# A minibinder against transcription elongation factor GreAB

The starting design is a 63-residue minibinder with three helices, set against the transcription elongation factor GreAB from Oceanospirillales.

Target sequence: MNKTRLAEQLLNAVQNELTTMLGAVDQARDNAVHEQSKPENQYDTLALEAAYLAHGQSVRAAELQRQITVLKHFESVDFKCDSAVAVGAVVHLREHSNQLSQWLWVVPVAGGVELQFEEINVTTITSDAPLGRKVLGCYEGDEILLRLGSNEKCFEVVSVI

Starting binder sequence: PRWMEILAEIREVAPRSGAADRLEEAAAYSSPGDAEELFSARLRQHRLERLRRIRRGEDPDAQ

Folding the sequences together gives this model.
Amino acid sequence: MNKTRLAEQLLNAVQNELTTMLGAVDQARDNAVHEQSKPENQYDTLALEAAYLAHGQSVRAAELQRQITVLKHFESVDFKCDSAVAVGAVVHLREHSNQLSQWLWVVPVAGGVELQFEEINVTTITSDAPLGRKVLGCYEGDEILLRLGSNEKCFEVVSVI
Amino acid sequence: PRWMEILAEIREVAPRSGAADRLEEAAAYSSPGDAEELFSARLRQHRLERLRRIRRGEDPDAQ
């Protein structure tokens, strides 16, 4: 597995999300100003909610910029079949109930991003995410149980790369 | 976790959208803090959309 190519895709995905978010911040700011310029008091709540949305989007954009910096310095690490899952590992899971496979890449930031590698979907996950916490420290052949809300899923660790 | 409370609020504000269920499925892959940020932004989007429907004289819970 060429993790350098995965890292390039992840960086591009986060950069694309930042570009989109910066456009949304500009639009939300314009909407908030427009709502505040209306003469009727009954729209004060609408203008306030629009301003809070714009602020939240600005905070997200700042977090994306931080993630880009982290990812630019994230070095690929190769794992062996007898290695425990850690940050940098690509983990192949199989869900027992349906035999469906998932490929997870444990990354320092930017979890939940779907990437493509040689027609395989790879999903990023951070070590503090619910499923990330369960895979950390696992070896090939280990089983994990994830409880999230009302769902309970059992997986086998098929490979660690 | 805080994001579960936010999902409950999304279900109240947008009861017909199915958005909360999709966000709940995604929560397995995000840190609790990232999930909280994303779901808070989605809650504000749904509140804003609901307020805009009220201003237009529409059903606030339509989706």

All structures and binding effects here are computed estimates, and none has been tested by experiment.

Binder helix 3 lies along a helical face of the target. Its R44, Q45, R47, L48 and L51 meet the target stretch from T45 to L53, and its R55 forms a salt bridge with target E35. In helix 2, binder Y29 rests against target L104, T123 and L131, while the backbone of binder A28 hydrogen-bonds to that of target L131. Binder P32 touches target D128, and binder W3, in helix 1, touches target L148.

Each variant is compared with the reference, meaning the best design up to that point. Mutations always refer to the binder.

## Position 29 and the middle of helix 3

Y29R ranks lower than the starting design. The tyrosine packs against target L104, T123 and L131, hydrogen-bonds to target Q102, and pairs its backbone with that of target G112. With arginine, the binder cannot be placed reliably, so its new contacts are unknown. A flexible, charged chain is probably a poor substitute for a ring on this largely nonpolar patch. Y29 stays.

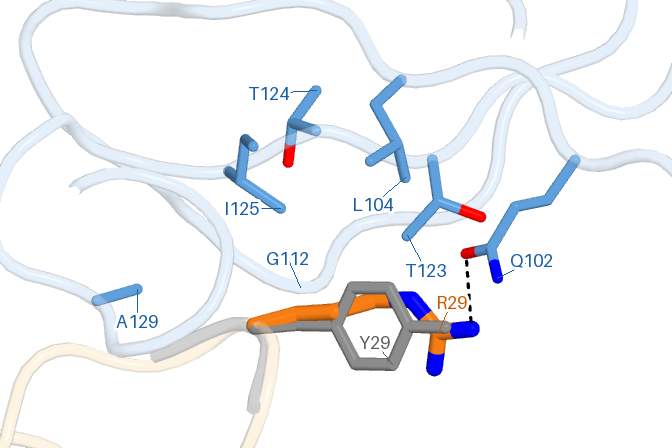
Y29R is shown near target Q102, L104 and T123, with the old side chain in gray, the new one in orange and target residues in blue. These views use one predicted model apiece and draw its polar contacts as dashes; the text follows the consensus of the predictions, so the two can differ.

L48I comes out ahead in the prediction and becomes the reference. In helix 3, the leucine touches target A50, whereas the isoleucine reaches target L46, E49 and L53. The two side chains are equal in size, so the gain likely comes from shape: branching nearer the backbone seems to fit better between the target's leucines.

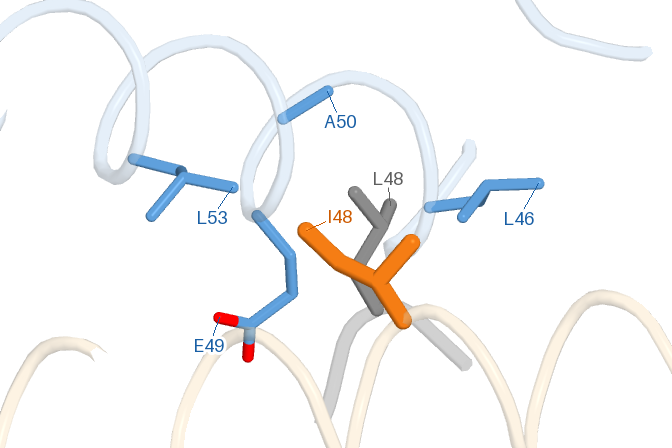
L48I is shown with target L46, E49, A50 and L53.

L38I is predicted to strengthen binding and is carried forward. The leucine, earlier in helix 3, has no consistent target contact, while the isoleucine lies against target R60. Its neighbors also engage: binder D34 gains a salt bridge to target R60 and a hydrogen bond to target Q67, and binder E37 packs against the same arginine. The benefit may come from this whole stretch seating more closely.

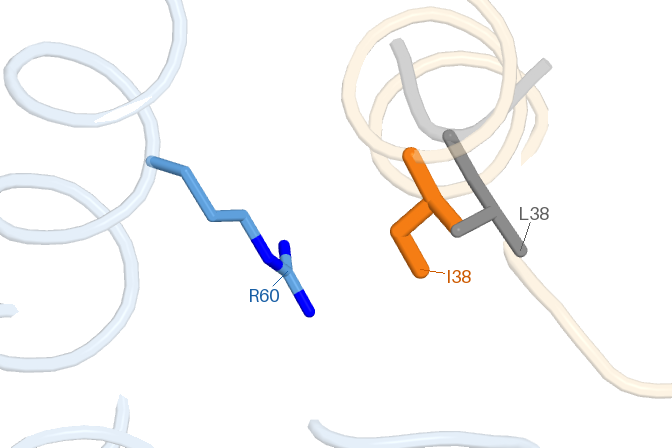
L38I is shown beside target R60.

Y29I falls far behind the reference in the prediction. The isoleucine touches target I125 but gives up the tyrosine's packing and hydrogen bonds. Farther away, binder D34 loses target Q67 and binder I38 loses target R60. Hydrophobic character alone appears insufficient at position 29, where the tyrosine may also help to hold helix 3 in place.

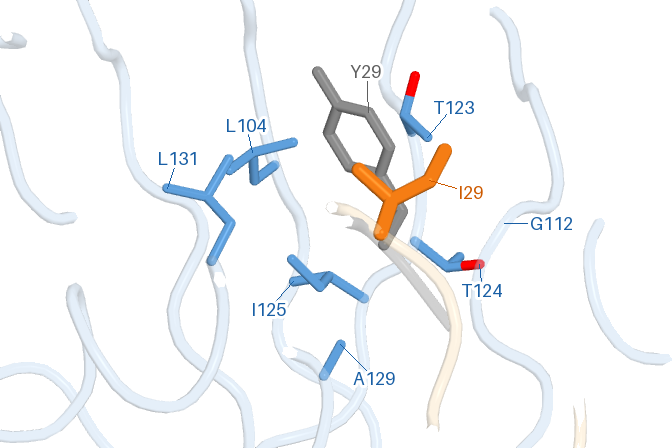
Y29I is shown among target L104, T123, I125 and L131.

Y29L+I48N ranks far lower and is not kept. In the reference, Y29 occupies the patch around target L104, and I48 rests on target L46, E49, A50 and L53. The variant has no dependable modeled placement. Losing the ring and putting a polar amide between target leucines are both plausible costs, but their shares cannot be separated.

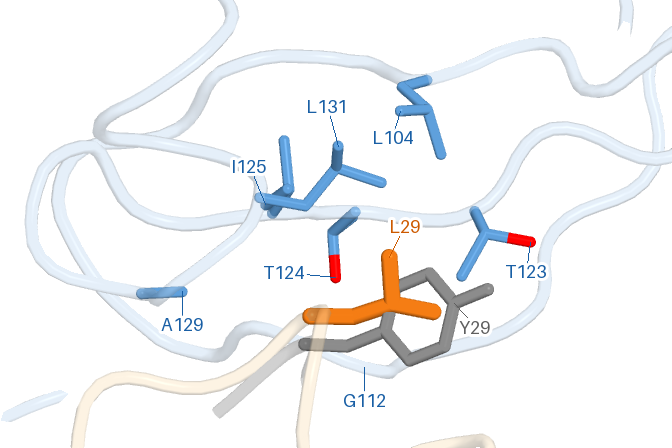
The Y29L mutation is shown with target L104, T123, I125 and L131.

## Helix 3 along the target's helical face

L51R is predicted to weaken binding greatly, so L51 stays. The leucine packs against target T45 and L46. The arginine still touches L46 and hydrogen-bonds to T45, while binder R55 gains a salt bridge to target D44 and binder E37 loses its packing against target R60. These contacts do not readily explain so large a drop. One possibility is that the new polar bonds fail to repay the cost of partly burying a charge.

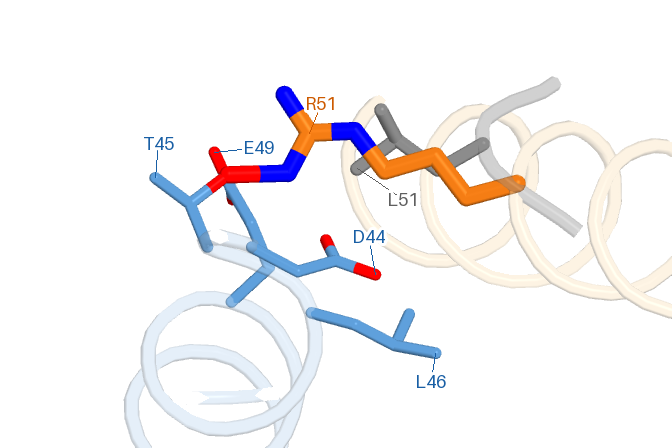
L51R is shown with target D44, T45, L46 and E49.

D34T+I48W comes out far behind in the prediction. Threonine 34 only grazes target R60, losing the aspartate's salt bridge to it and the hydrogen bond to target Q67. Tryptophan 48 keeps target L46, E49 and A50 but trades L53 for N31. Binder L51 and R55 gain packing, yet the salt bridges from binder E37 to target R60 and from binder R47 to target E49 disappear. The bulky ring may shift the helix, or the missing charge may loosen it, and neither mutation is tested alone. Both are dropped.

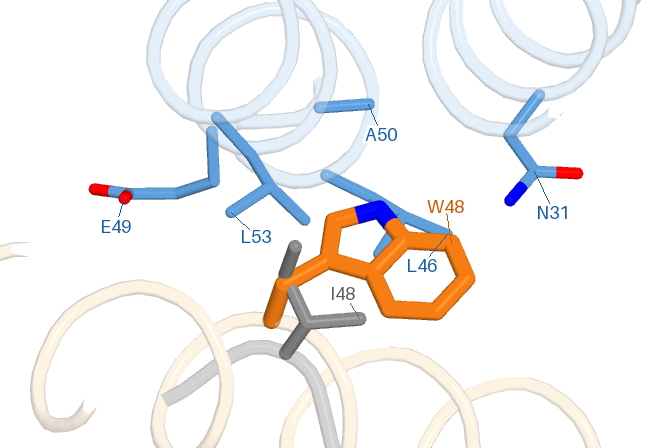
The I48W mutation is shown with target N31, L46, E49, A50 and L53.

A41I is predicted to boost binding and joins the reference. The alanine hardly reaches target L53, while the isoleucine spans target M21, L53, G56, Q57 and R60. Glycine has no side chain, so target G56 probably leaves a hollow that a larger nonpolar group can fill. The variant gains even though binder E37 now lies against the similarly charged target E63.

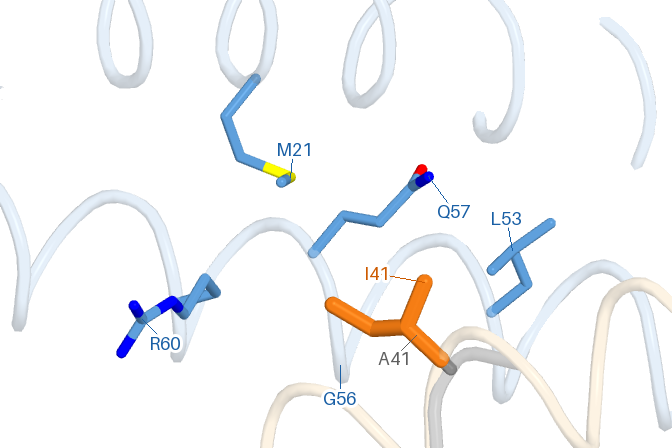
A41I is shown with target M21, L53, G56, Q57 and R60.

S30L+R44I ranks higher, and both mutations are carried forward. In the loop before helix 3, leucine 30 brushes target G111, G112, T126, A129 and P130, as the serine does. Isoleucine 44 keeps the arginine's packing against target E49, Y52 and L53, without the salt bridge to E49.

Elsewhere, binder R55 gains a salt bridge to target D44. Binder R47 loses its bridge to target E49, binder I41 loses target L53, and binder S31 loses a backbone hydrogen bond with target T126. A compact nonpolar residue may suit the surface of target Y52 and L53, but the contacts are mixed and neither mutation can take sole credit.

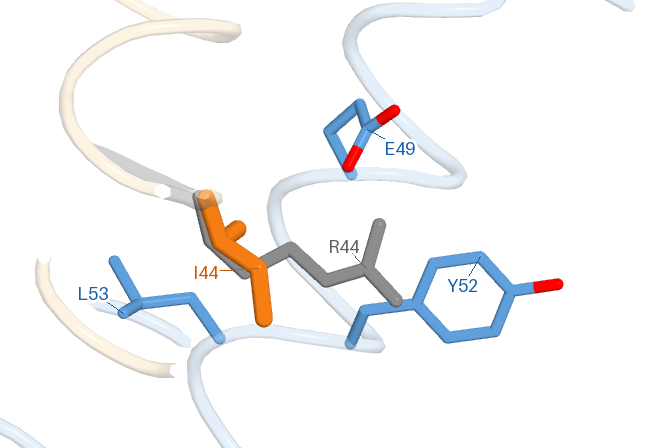
The R44I mutation is shown with target E49, Y52 and L53.

## The loop between helices 2 and 3 and its flanks

L30M leaves the ranking about unchanged, and the reference keeps L30. Like the leucine, the methionine only skims the target around G111, T126, A129 and P130. Binder Y29 picks up target I125 and binder S31 regains its backbone hydrogen bond with target T126, with no clear benefit. This lightly engaged position seems to accept either nonpolar chain.

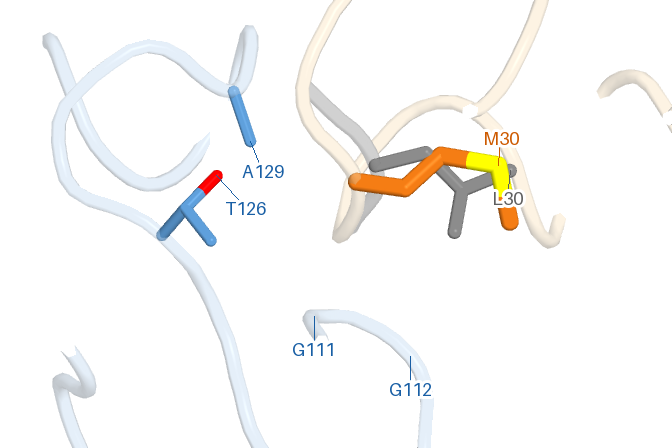
L30M is shown near target G111, G112, T126 and A129.

Y29N is predicted to diminish binding sharply and is set aside. The tyrosine's fit against target Q102, L104, T123 and L131 gives way to a complex too uncertain to interpret. Asparagine can form hydrogen bonds, but it lacks the ring's reach and broad surface. Taken with the arginine and isoleucine results, this suggests that the site favors a large, flat side chain, perhaps helped by a polar tip.

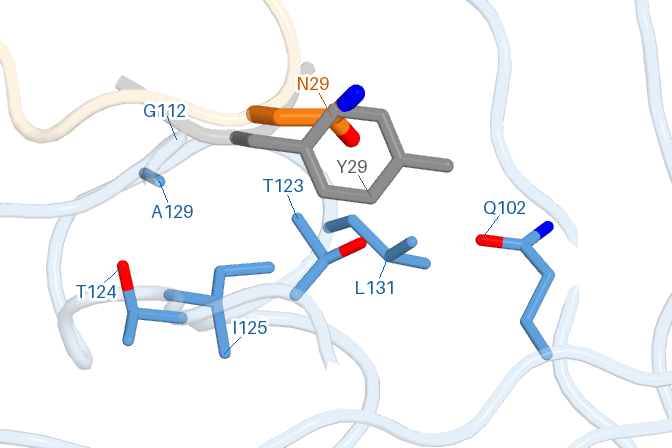
Y29N is overlaid on the reference's pose, near target Q102, G112, T123 and L131.

I6L+P32D comes out about level in the prediction, and neither mutation is kept. Position 6, in helix 1, makes no lasting target contact with either side chain. At the start of helix 3, the proline packs against target D128, while the aspartate only just reaches target R133. The proline contact therefore looks dispensable, although the two mutations could offset each other.

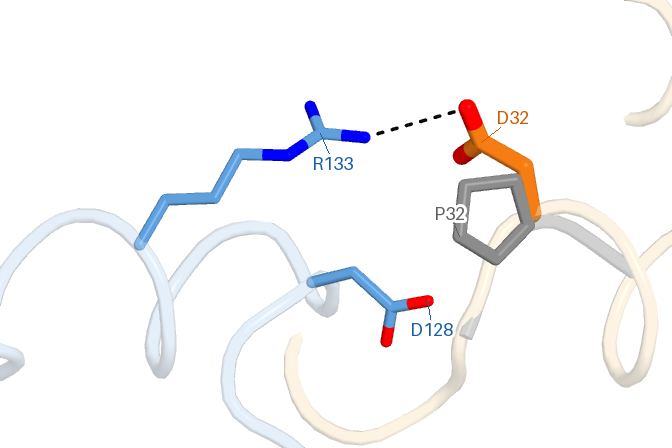
The P32D mutation is shown with target D128 and R133.

## The helix 3 face and the edges of the interface

I44L ranks about the same as the reference, which retains I44. Both side chains cover target Y52 and L53. With leucine, binder positions 44 and 47 stop packing against target E49, while binder I41 recovers target L53. Unlike position 48, this site seems indifferent to where the side chain branches.

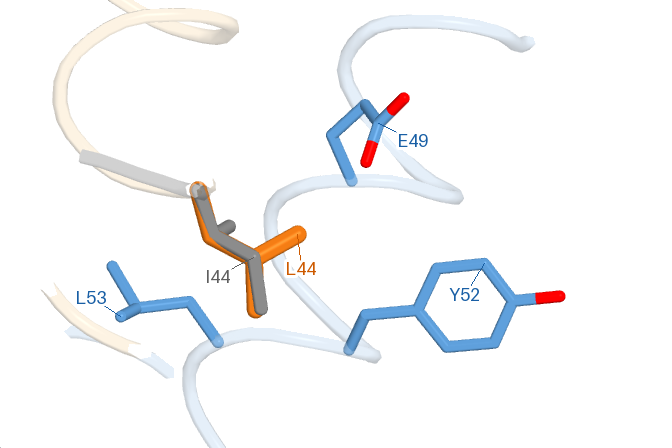
I44L is shown with target E49, Y52 and L53.

I41S+R55A is predicted to weaken binding severely and is not kept. Binder I41 packs against target G56, Q57 and R60, and binder R55 forms salt bridges with target E35 and D44. With both shortened, no trustworthy arrangement of the complex emerges. The earlier gain from A41I suggests that a small, polar serine leaves the hollow unfilled, but the loss of the arginine may also contribute.

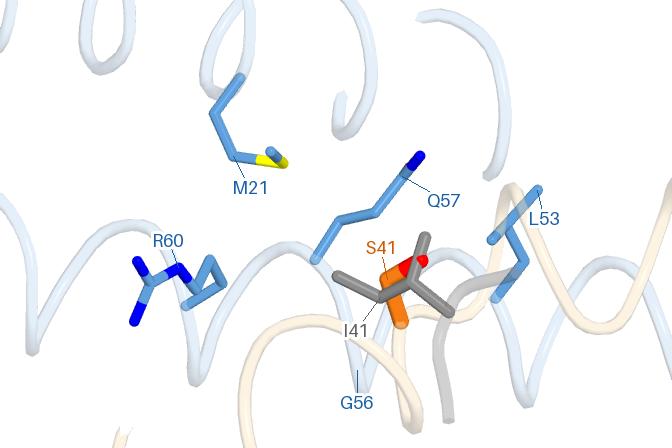
The I41S mutation is overlaid on the reference's pose, with target M21, L53, G56, Q57 and R60.

E37L makes little difference to predicted binding, so E37 stays. The glutamate lies against target R60 and E63 and forms a salt bridge with R60. The leucine keeps both packing partners and adds target V59, while binder I48 loses target L46. Extra nonpolar contact and the removal of a negative charge beside target E63 may roughly balance the lost bridge.

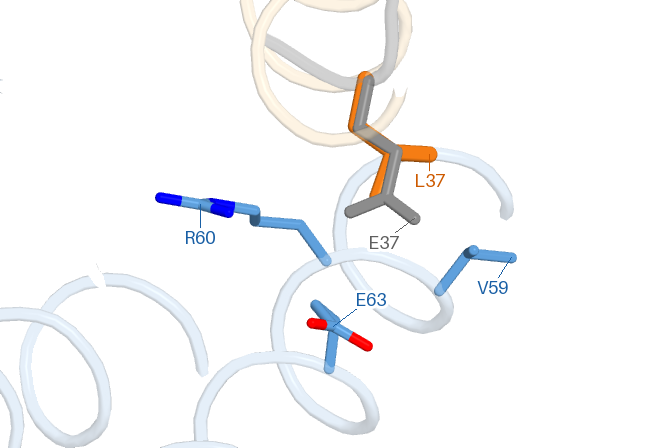
E37L is shown with target V59, R60 and E63.

S31K ranks far lower, and the serine remains. In the loop, the serine lightly touches target T126, D128 and A129. The lysine packs against D128, which binder P32 no longer does, while binder E37 and I44 lose their packing against target E63 and E49, respectively. A long side chain here may crowd the loop and tilt helix 3, despite the nearby opposite charge. That explanation is tentative, since other variants lose some of the same contacts at no evident cost.

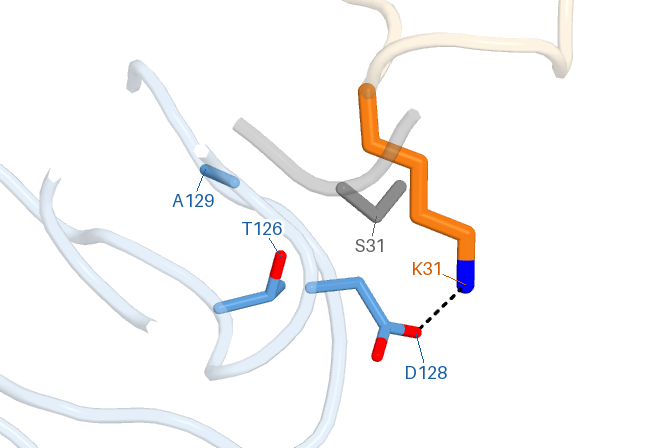
S31K is shown with target T126, D128 and A129.

R55Y comes out roughly even in the prediction and is not carried forward. Near the end of helix 3, the arginine pairs with target E35 and D44 but also sits close to the positive target K38. The tyrosine instead packs against target Q42 and L46 and hydrogen-bonds to the Q42 backbone, while binder I48 loses target L46. The two sets of interactions appear to be of similar worth.

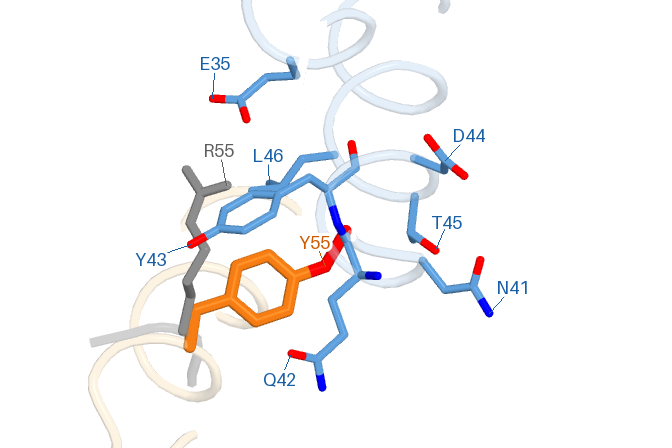
R55Y is shown with target E35, Q42, D44 and L46.

A26R has no clear effect on predicted binding, and the reference keeps A26. Neither side chain makes a sustained target contact from this helix 2 position, which probably explains the tolerance. Elsewhere, target L46 gains contact with binder R55 and loses it with binder I48.

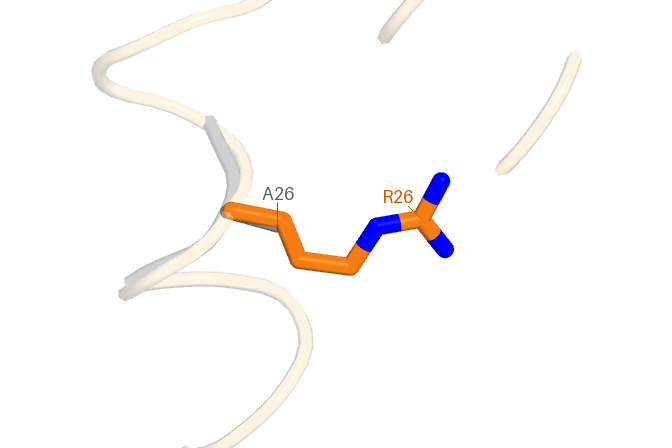
A26R is shown with no target residue close enough to be drawn.

## The whole interface

The best design overall carries S30L+L38I+A41I+R44I+L48I. It ranks far higher than the starting design, and its interface is modeled with confidence.

Final binder sequence: PRWMEILAEIREVAPRSGAADRLEEAAAYLSPGDAEEIFSIRLIQHRIERLRRIRRGEDPDAQ

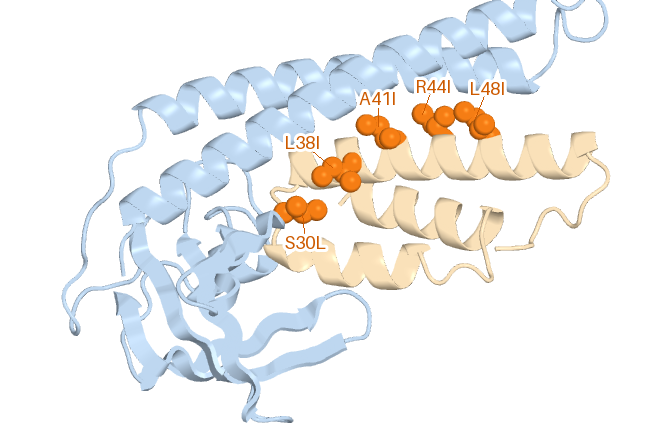
The final complex is shown with the target in pale blue, the binder in pale orange and the side chains that differ from the start as orange spheres.

The predictions favor a binder that holds two areas of this target. At the patch formed by target Q102, L104, T123 and L131, they favor tyrosine at binder position 29 over every replacement tried. Along the target helix from T45 to R60, they favor a stripe of medium-sized nonpolar side chains on the binder: isoleucine at 38, 41 and 48, isoleucine or leucine at 44, and leucine at 51.

Charged residues border that stripe. Binder D34 pairs with target R60 and Q67, though its own contribution is not isolated. The salt bridges at binder positions 37 and 55 can be exchanged for leucine and tyrosine contacts, respectively, with little predicted change, and positions 6, 26, 30 and 32 also appear to allow some variation.

The predictions argue against replacing binder Y29 or placing a long, positive side chain at binder position 31 or 51. On the weaker evidence of paired mutations, they also disfavor a small polar residue at 41 and a polar or very bulky one at 48.